The surface covered here belongs to a GntR-family transcriptional regulator from Bacillota. It runs from a strand at the target's N terminus, across the following loop, to a group of helices and the turns between them, and it mixes hydrophobic and polar side chains.

Target sequence: MIVTIDFNSDEAIYIQLRNQIILGIATSEIREGDNLPSVRELAENIGINMHTVNKAYTILKQEGFVKLDRRRGAVIALDYDKIAAIAELKSQMRVILAQAICKDISCEEIHELMDSIMREFSSDSR

Starting binder, a 65-residue miniprotein: GSSSSGWFRVREVGTPLARYRQLIASEAELDYIDPSKLDDPEALRDYEQRKAYREAAEAELAALE

Predicted starting complex, target first:
């Protein structure tokens, strides 16, 4: 799995790291049961403070993507409430879609974009 | 080679200048922490490590600007 950190972005590094891990799960580059690198190892590889990596891992645990285990470290584990997850997704999508509408992005263009992104997450043709 | 320890690789985008600016910004909250009020030894160690990383980044940024 390749994690891309954009130091030119206004997005906080821990958010970028969290997003890249979720994308890795969605694209099957990492799977449930896989270990993430230790906080120290990942911090050294990126060249950032361990606090920043720990912040990302803590958020991933809170959001139901990771379990933190004293013996095993951080492990990919999907533990979430689907009803709550759908509600949160809808809340976030409302603002994203409003921005798109304000910029004259059509419903058809949005669906095509969504389909294209979802194809990135499919490891098999179905 | 494409070998990496553990299946996990990092790619960075941005200049050294952008890197150090982002590292400094990520630790801005340290200005609002009073280390004398940190009773937990791990919390104090974390604070000291974060401060040292930020100070190193500030020095590197100053050398580039």
């Amino acid at each position: 799995m390749i994690v891309t950190i954009d130091f030119n972005s206004d997005e906080a590094i821990y958010i970028q790291l969290r997003n890249q891990i979720i994308l890795g799960i969605a694209t099957s580059e990492i799977r449930e049961g896989d270990n993430l690198p230790s906080v120290r190892e990942l911090a050294e590889n990126i060249g950032i403070n361990m606090h920043t990596v720990n912040k990302a891992y803590t958020i991933l645990k809170q959001e139901g993507f990771v379990k933190l285990d004293r013996r095993r470290g951080a492990v990919i584990a999907l533990d979430y409430d689907k009803i709550a997850a759908i509600a949160e997704l809808k809340s976030q999508m409302r603002v994203i879609l409003a921005q798109a509408i304000c910029k004259d992005i059509s419903c058809e263009e949005i669906h095509e974009l969504m389909d294209s992104i979802m194809r990135e997450f499919s490891s098999d043709s179905r | 080679g494409s070998s990496s320890s553990g299946w996990f690789r990092v790619r960075e985008v941005g200049t050294p200048l952008a890197r150090y600016r982002q590292l400094i910004a990520s630790e801005a909250e340290l200005d609002y922490i009073d280390p004398s009020k940190l009773d937990d030894p791990e919390a104090l160690r974390d604070y000291e490590q974060r401060k040292a990383y930020r100070e190193a980044a500030e020095a590197e940024l100053a050398a580039l600007e």

All structures and outcomes are computed, and no experiment backs the rankings. Each step edits the parent, meaning the best design so far. The first parent is the starting binder, which the prediction cannot place reliably on the target.

## Step 1: E27Y and D46T

E27Y in the binder's helix 2 and D46T in helix 3 together underperform in silico. Two acidic side chains become neutral, but neither design has a dependable placement, so contacts cannot explain the result. The parent stays.

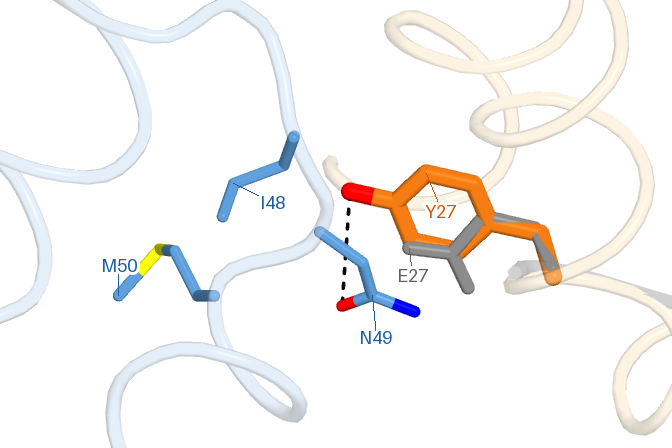
E27Y near target I48, N49 and M50, with the old binder overlaid on the new pose, the old side chain in gray, the new in orange and target residues in blue. In every panel, a dashed line is a polar contact in that particular model; the text follows the consensus of the predictions, so the two can differ.

## Step 2: R11A, V13D and E29L

Combining R11A and V13D in the binder's strand with E29L in helix 2 ranks worse. Aspartate generally suits strands less well than valine, but with both placements uncertain, that is only a possible cause. The edits are dropped.

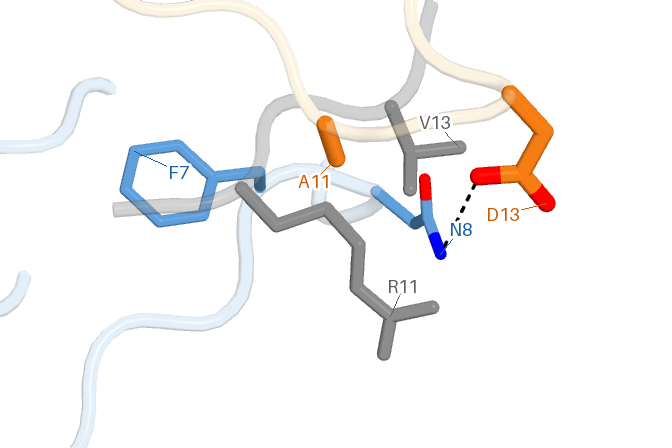
R11A and V13D near target F7 and N8, with the old binder overlaid on the new pose.

## Step 3: W7K and S26A

W7K, in the loop before the strand, and S26A, in helix 2, bring a predicted gain. The binder now has a well-defined position. Its K7 hydrogen-bonds to target M1, backbone to backbone, while its A26 just grazes target T52.

A backbone bond does not require lysine, so the contacts leave the gain partly unexplained. Lysine may tolerate a solvent-exposed spot better than tryptophan, and alanine favors a helix more than serine does. Both edits pass into the new parent.

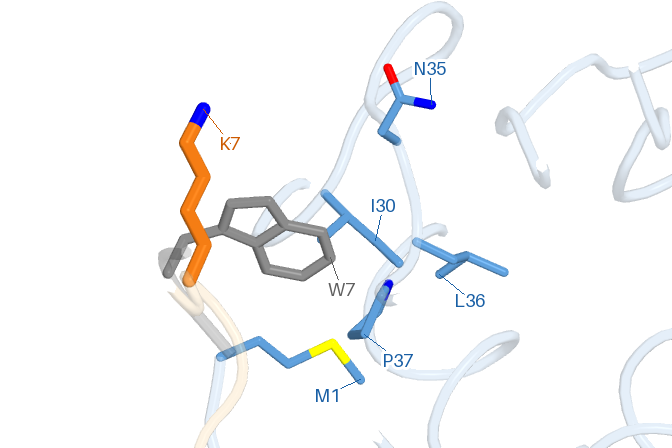
W7K beside target M1, I30, N35, L36 and P37.

## Step 4: V13T and E27L

The calculation disfavors V13T in the strand paired with E27L in helix 2. In the parent, V13 makes backbone bonds to target I5 and F7 and rests against target D6, while E27 hydrogen-bonds to target N49. The variant's placement becomes uncertain. Threonine keeps valine's branched shape, whereas leucine cannot make glutamate's side-chain bond, which makes E27L a plausible but unproven cause. Neither is kept.

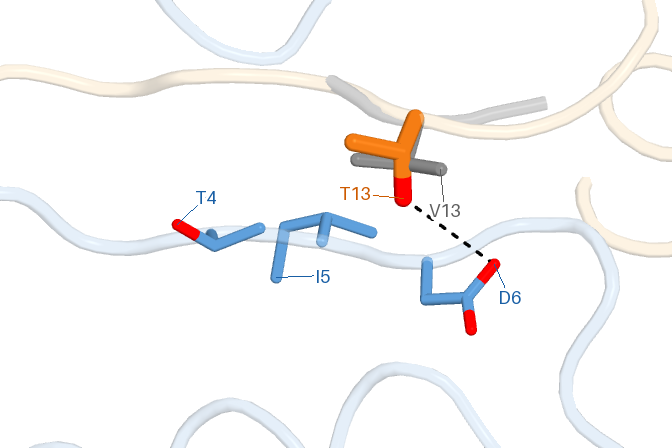
V13T alongside target T4, I5 and D6.

## Step 5: G14S and D46Y

A large predicted loss follows G14S, in the loop after the strand, and D46Y, in helix 3. The parent's G14 and D46 only brush target N8 and H51, respectively, yet the variant has no reliable pose. Glycine may allow a backbone turn that serine resists, or tyrosine may be too bulky. The parent is unchanged.

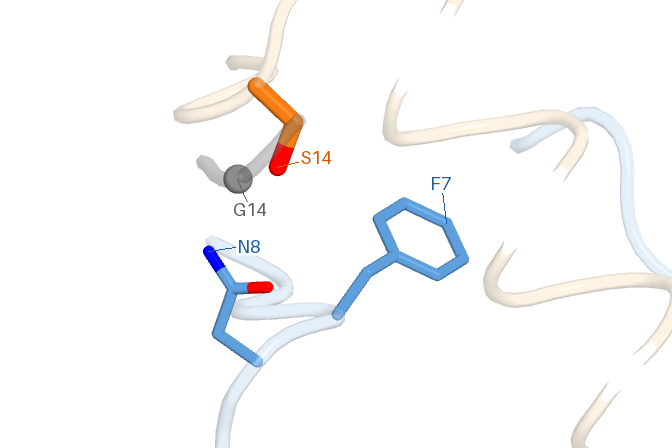
G14S next to target F7 and N8.

## Step 6: E29K, D46A and R50I

With E29K in helix 2 and D46A and R50I in helix 3, the design ranks far worse. The parent's E29 forms a salt bridge with target K55. Its R50 lies against target H51 and hydrogen-bonds to it, with D46 marginally in reach. The variant cannot be placed with confidence. Putting lysine opposite lysine and removing arginine's hydrogen-bond donors could both contribute. All three are discarded.

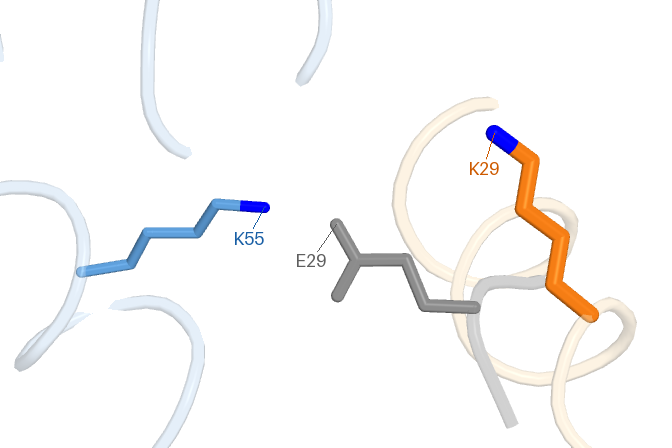
E29K and target K55, with the variant overlaid on the earlier design's pose.

## Step 7: R11A and G14S

R11A in the strand plus G14S in the adjoining loop underperforms badly in silico. The parent's R11 pairs its backbone with target V3 and I5, and its G14 skims target N8. No dependable pose survives. Alanine can make the same backbone bonds but is a poorer strand former. G14S has now appeared in two large losses, suggesting that the loop prefers glycine. The parent stands.

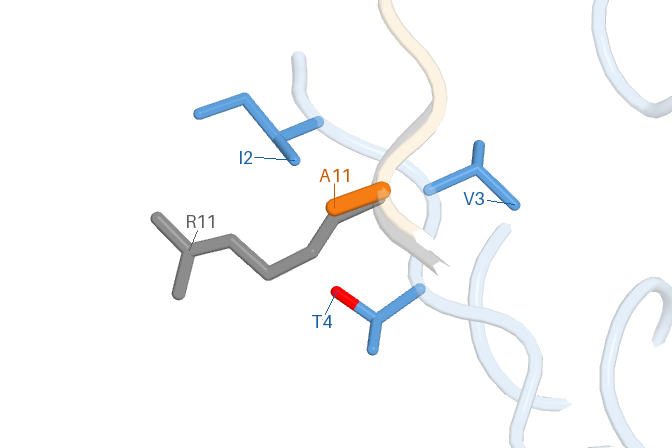
R11A alongside target I2, V3 and T4.

## Step 8: E12V and Q49D

E12V in the strand and Q49D in helix 3 rank far better. Binder E12 lay against target F7, and V12 contacts both F7 and I46. Binder position 49 touches target N49 only lightly, before and after.

Valine is the likelier contributor, since it favors strands and replaces a charge with a nonpolar group between hydrophobic residues, though it is not tested alone. The gain comes despite lost hydrogen bonds from binder R19 to the backbone of target I46 and from binder E27 to target N49. This variant becomes the parent.

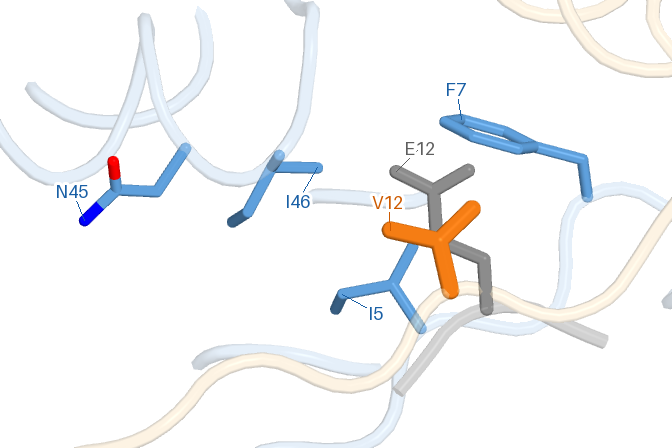
E12V among target I5, F7, N45 and I46.

## Step 9: A18K and R50I

A18K in helix 2, together with R50I in helix 3, is strongly disfavored by the calculation. The parent's A18 nestles against target F7 and N8, and its R50 hydrogen-bonds to target H51. The variant has no trustworthy placement. A long, charged lysine may not fit where a methyl group sat, and isoleucine cannot replace arginine's bond. Neither edit goes forward.

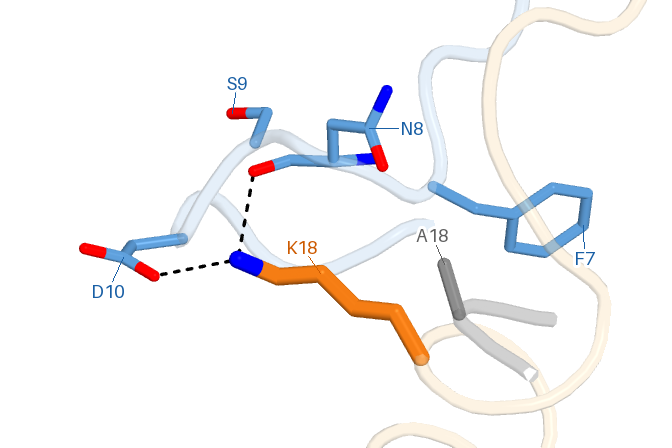
A18K near target F7, N8, S9 and D10.

## Step 10: R11M and Y53F

R11M in the strand and Y53F in helix 3 give a predicted loss. Binder M11 preserves arginine's backbone bonds to target V3 and I5 and its contact with T4. Binder F53 still leans on target I48 and N49, but without a hydroxyl it loses the bond to I48's backbone.

Elsewhere, binder R19 loses its contact and hydrogen bond with target G47, while binder T15 gains a backbone bond to target N8. Weaker anchoring around target G47 and I48 may explain the ranking. The parent is retained.

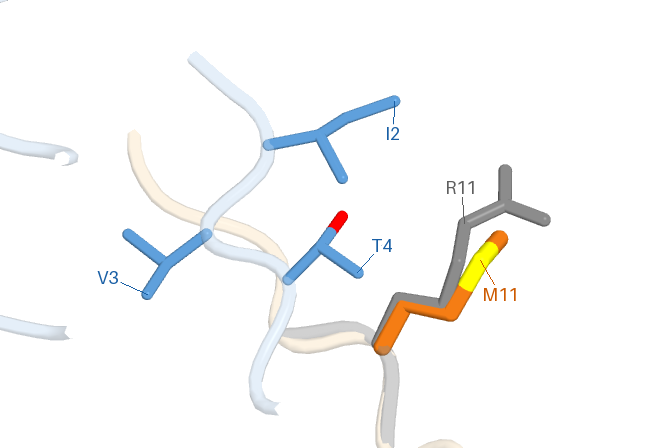
R11M alongside target I2, V3 and T4.

## Step 11: V13I and T15H

The pair V13I, in the strand, and T15H, in the next loop, ranks worse. Binder I13 keeps the backbone bonds to target I5 and F7 and reaches T4 as well as D6. Binder H15 loses threonine's light touch on target N8. These small differences do not clearly explain the result, and both edits are set aside.

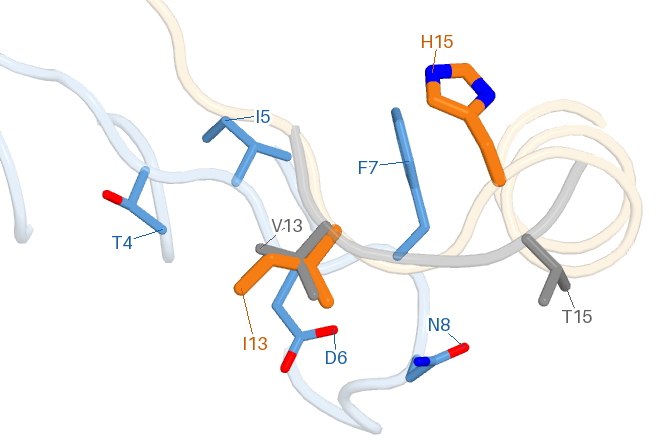
V13I and T15H beside target T4, I5, D6, F7 and N8.

## Step 12: R9E and A18L

R9E in the strand with A18L in helix 2 produces a large predicted loss. The parent's R9 makes backbone bonds to target M1 and V3, and its A18 sits against target F7 and N8. The variant's position is unresolved. Glutamate could keep those bonds, although it reverses the charge, and leucine may crowd the space that alanine fits. The parent remains.

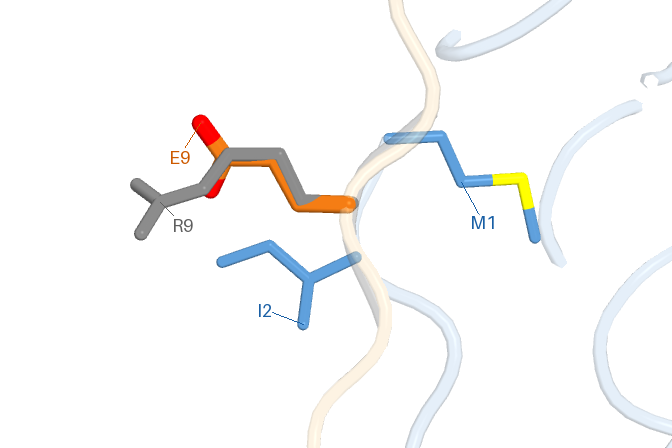
R9E next to target M1 and I2.

## Step 13: V13K, E27D and Y53H

V13K in the strand, E27D in helix 2 and Y53H in helix 3 underperform in silico. Binder K13 keeps the strand pairing and adds contact with target T4. The shorter binder D27 still grazes target N49 and H51, but no longer T52. Binder H53 stays against target I48 and N49 yet loses the bond to I48's backbone, as phenylalanine did, hinting that tyrosine's reach matters.

Binder T15 gains a backbone bond to target N8, but binder R19 loses contact with target G47, and binder E29 its salt bridge to target K55. None of these edits is kept.

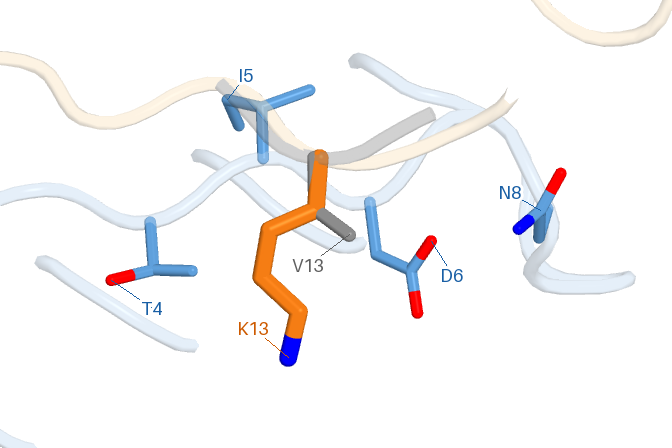
V13K beside target T4, I5, D6 and N8.

## Step 14: V12L and A18F

Making V12L in the strand and A18F in helix 2 ranks far worse. The larger side chains keep the same target neighbors: F7 and I46 for binder L12, F7 and N8 for binder F18. Binder D49 gains a hydrogen bond to target N49, and binder R19 loses contact with target G47. This hardly accounts for so large a drop, though crowding around target F7 is plausible. The parent carries on.

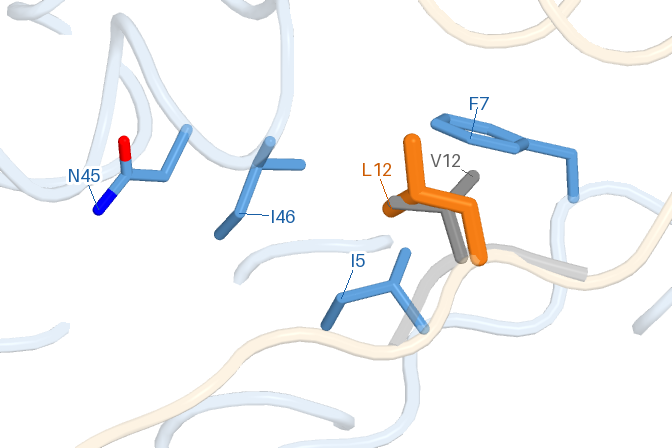
V12L among target I5, F7, N45 and I46.

## Step 15: E27L, R50A and Y53F

The calculation strongly disfavors E27L in helix 2 combined with R50A and Y53F in helix 3. The parent's E27 skirts target N49, H51 and T52, its R50 bonds to target H51, and its Y53 bonds to the backbone of target I48. Every edit removes a polar group facing this patch, which may be why the pose becomes unreliable. The variant is dropped.

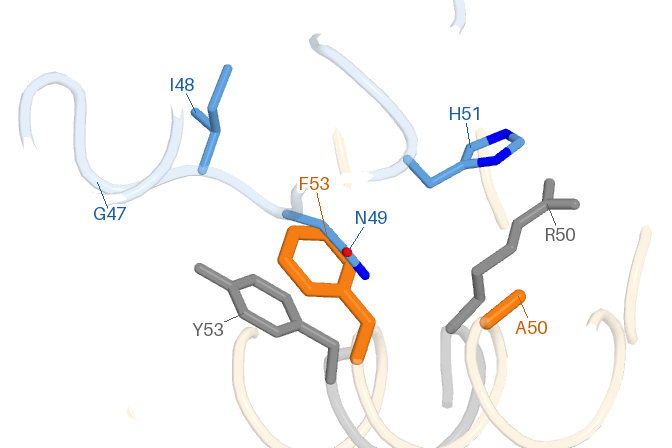
Y53F and R50A near target G47, I48, N49 and H51, with the variant overlaid on the earlier design's pose.

## Step 16: V13R, D49Q and A57L

V13R in the strand, with D49Q and A57L in helix 3, underperforms by a wide margin in silico. In the parent, V13 pairs with target I5 and F7, D49 brushes target N49, and A57 makes no lasting contact. The variant has no credible placement. Since lysine at binder position 13 preserved the pairing, positive charge alone is an unlikely explanation, and the cause stays open. The parent holds.

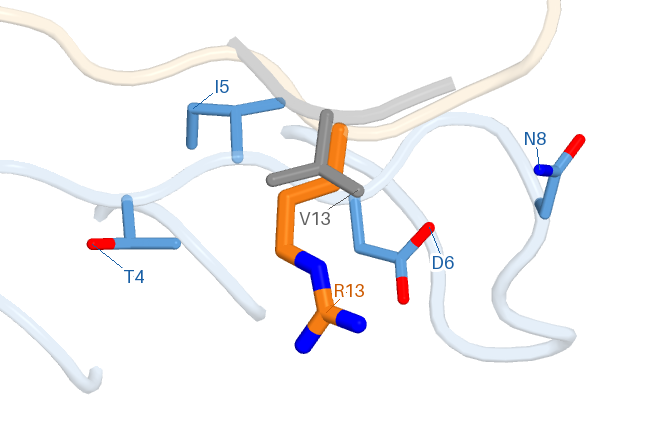
V13R beside target T4, I5, D6 and N8.

## Step 17: V13T, E29D and E65Q

V13T in the strand, E29D in helix 2 and E65Q at the C terminus outperform the parent in silico. Binder T13 keeps the backbone bonds to target I5 and F7 and adds a hydrogen bond to D6, which valine merely touched. Binder D29 gives up the salt bridge to target K55, and binder position 65 makes no lasting contact either way.

Elsewhere, binder R11 gains contact with target I2, and binder T15 and E27 form hydrogen bonds to target N8 and N49, respectively. Threonine plausibly helps by adding a hydroxyl to a strand-friendly shape. It is not isolated, however, and it accompanied a loss in step 4, with E27L and a different parent. All three edits are kept.

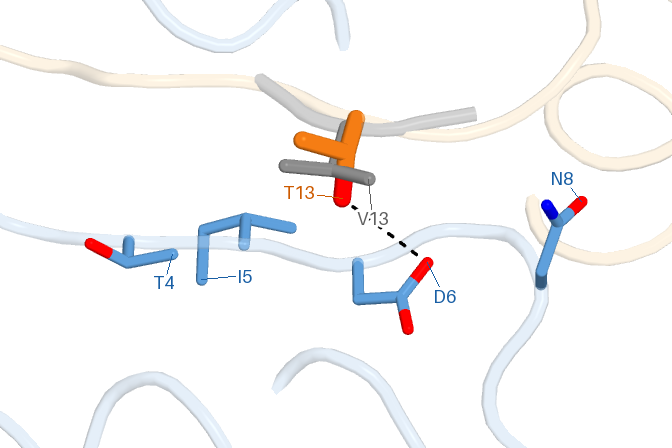
V13T beside target T4, I5, D6 and N8.

## What the target wants

The design from step 17 is the overall best. It carries W7K, E12V, V13T, S26A, E29D, Q49D and E65Q, ranks far better than the start, and has a confidently predicted interface.

Final sequence: GSSSSGKFRVRVTGTPLARYRQLIAAEADLDYIDPSKLDDPEALRDYEDRKAYREAAEAELAALQ

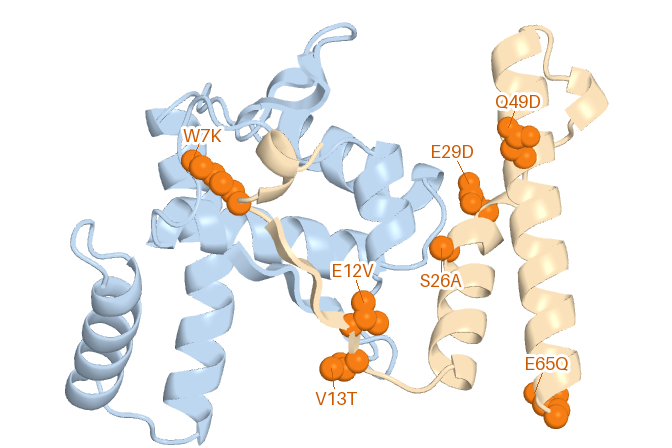
The whole final complex, with the target in pale blue, the binder in pale orange and side chains that differ from the start as orange spheres.

The predictions favor a binder strand that pairs with the target's N-terminal strand, using the backbones of K7, R9, R11 and T13. Binder K7 also forms a salt bridge with target D34, and threonine suits position 13, opposite target D6. Nonpolar side chains fill in alongside: binder F8 against target M1, I30, L36 and P37, binder V10 against target N45 and I46, and binder V12 against target F7 and I46.

Around target F7, the favored fit is a compact valine at binder position 12 and a small alanine at 18, with glycine at 14 in the nearby loop. Binder R19 and Q22 also touch F7 while hydrogen-bonding to the target's backbone, and binder L23 covers target I48. The patch around target N49 and H51 appears to want hydrogen-bonding side chains: binder E27 for N49, R50 for H51, and Y53 for the backbone, now at N49. The salt bridge to target K55 seems dispensable.

The calculations argue against enlarging binder A18, putting serine at 14, or stripping the polar groups from 27, 50 and 53. Because every step combines edits, these preferences are inferences from recurring patterns in the predictions.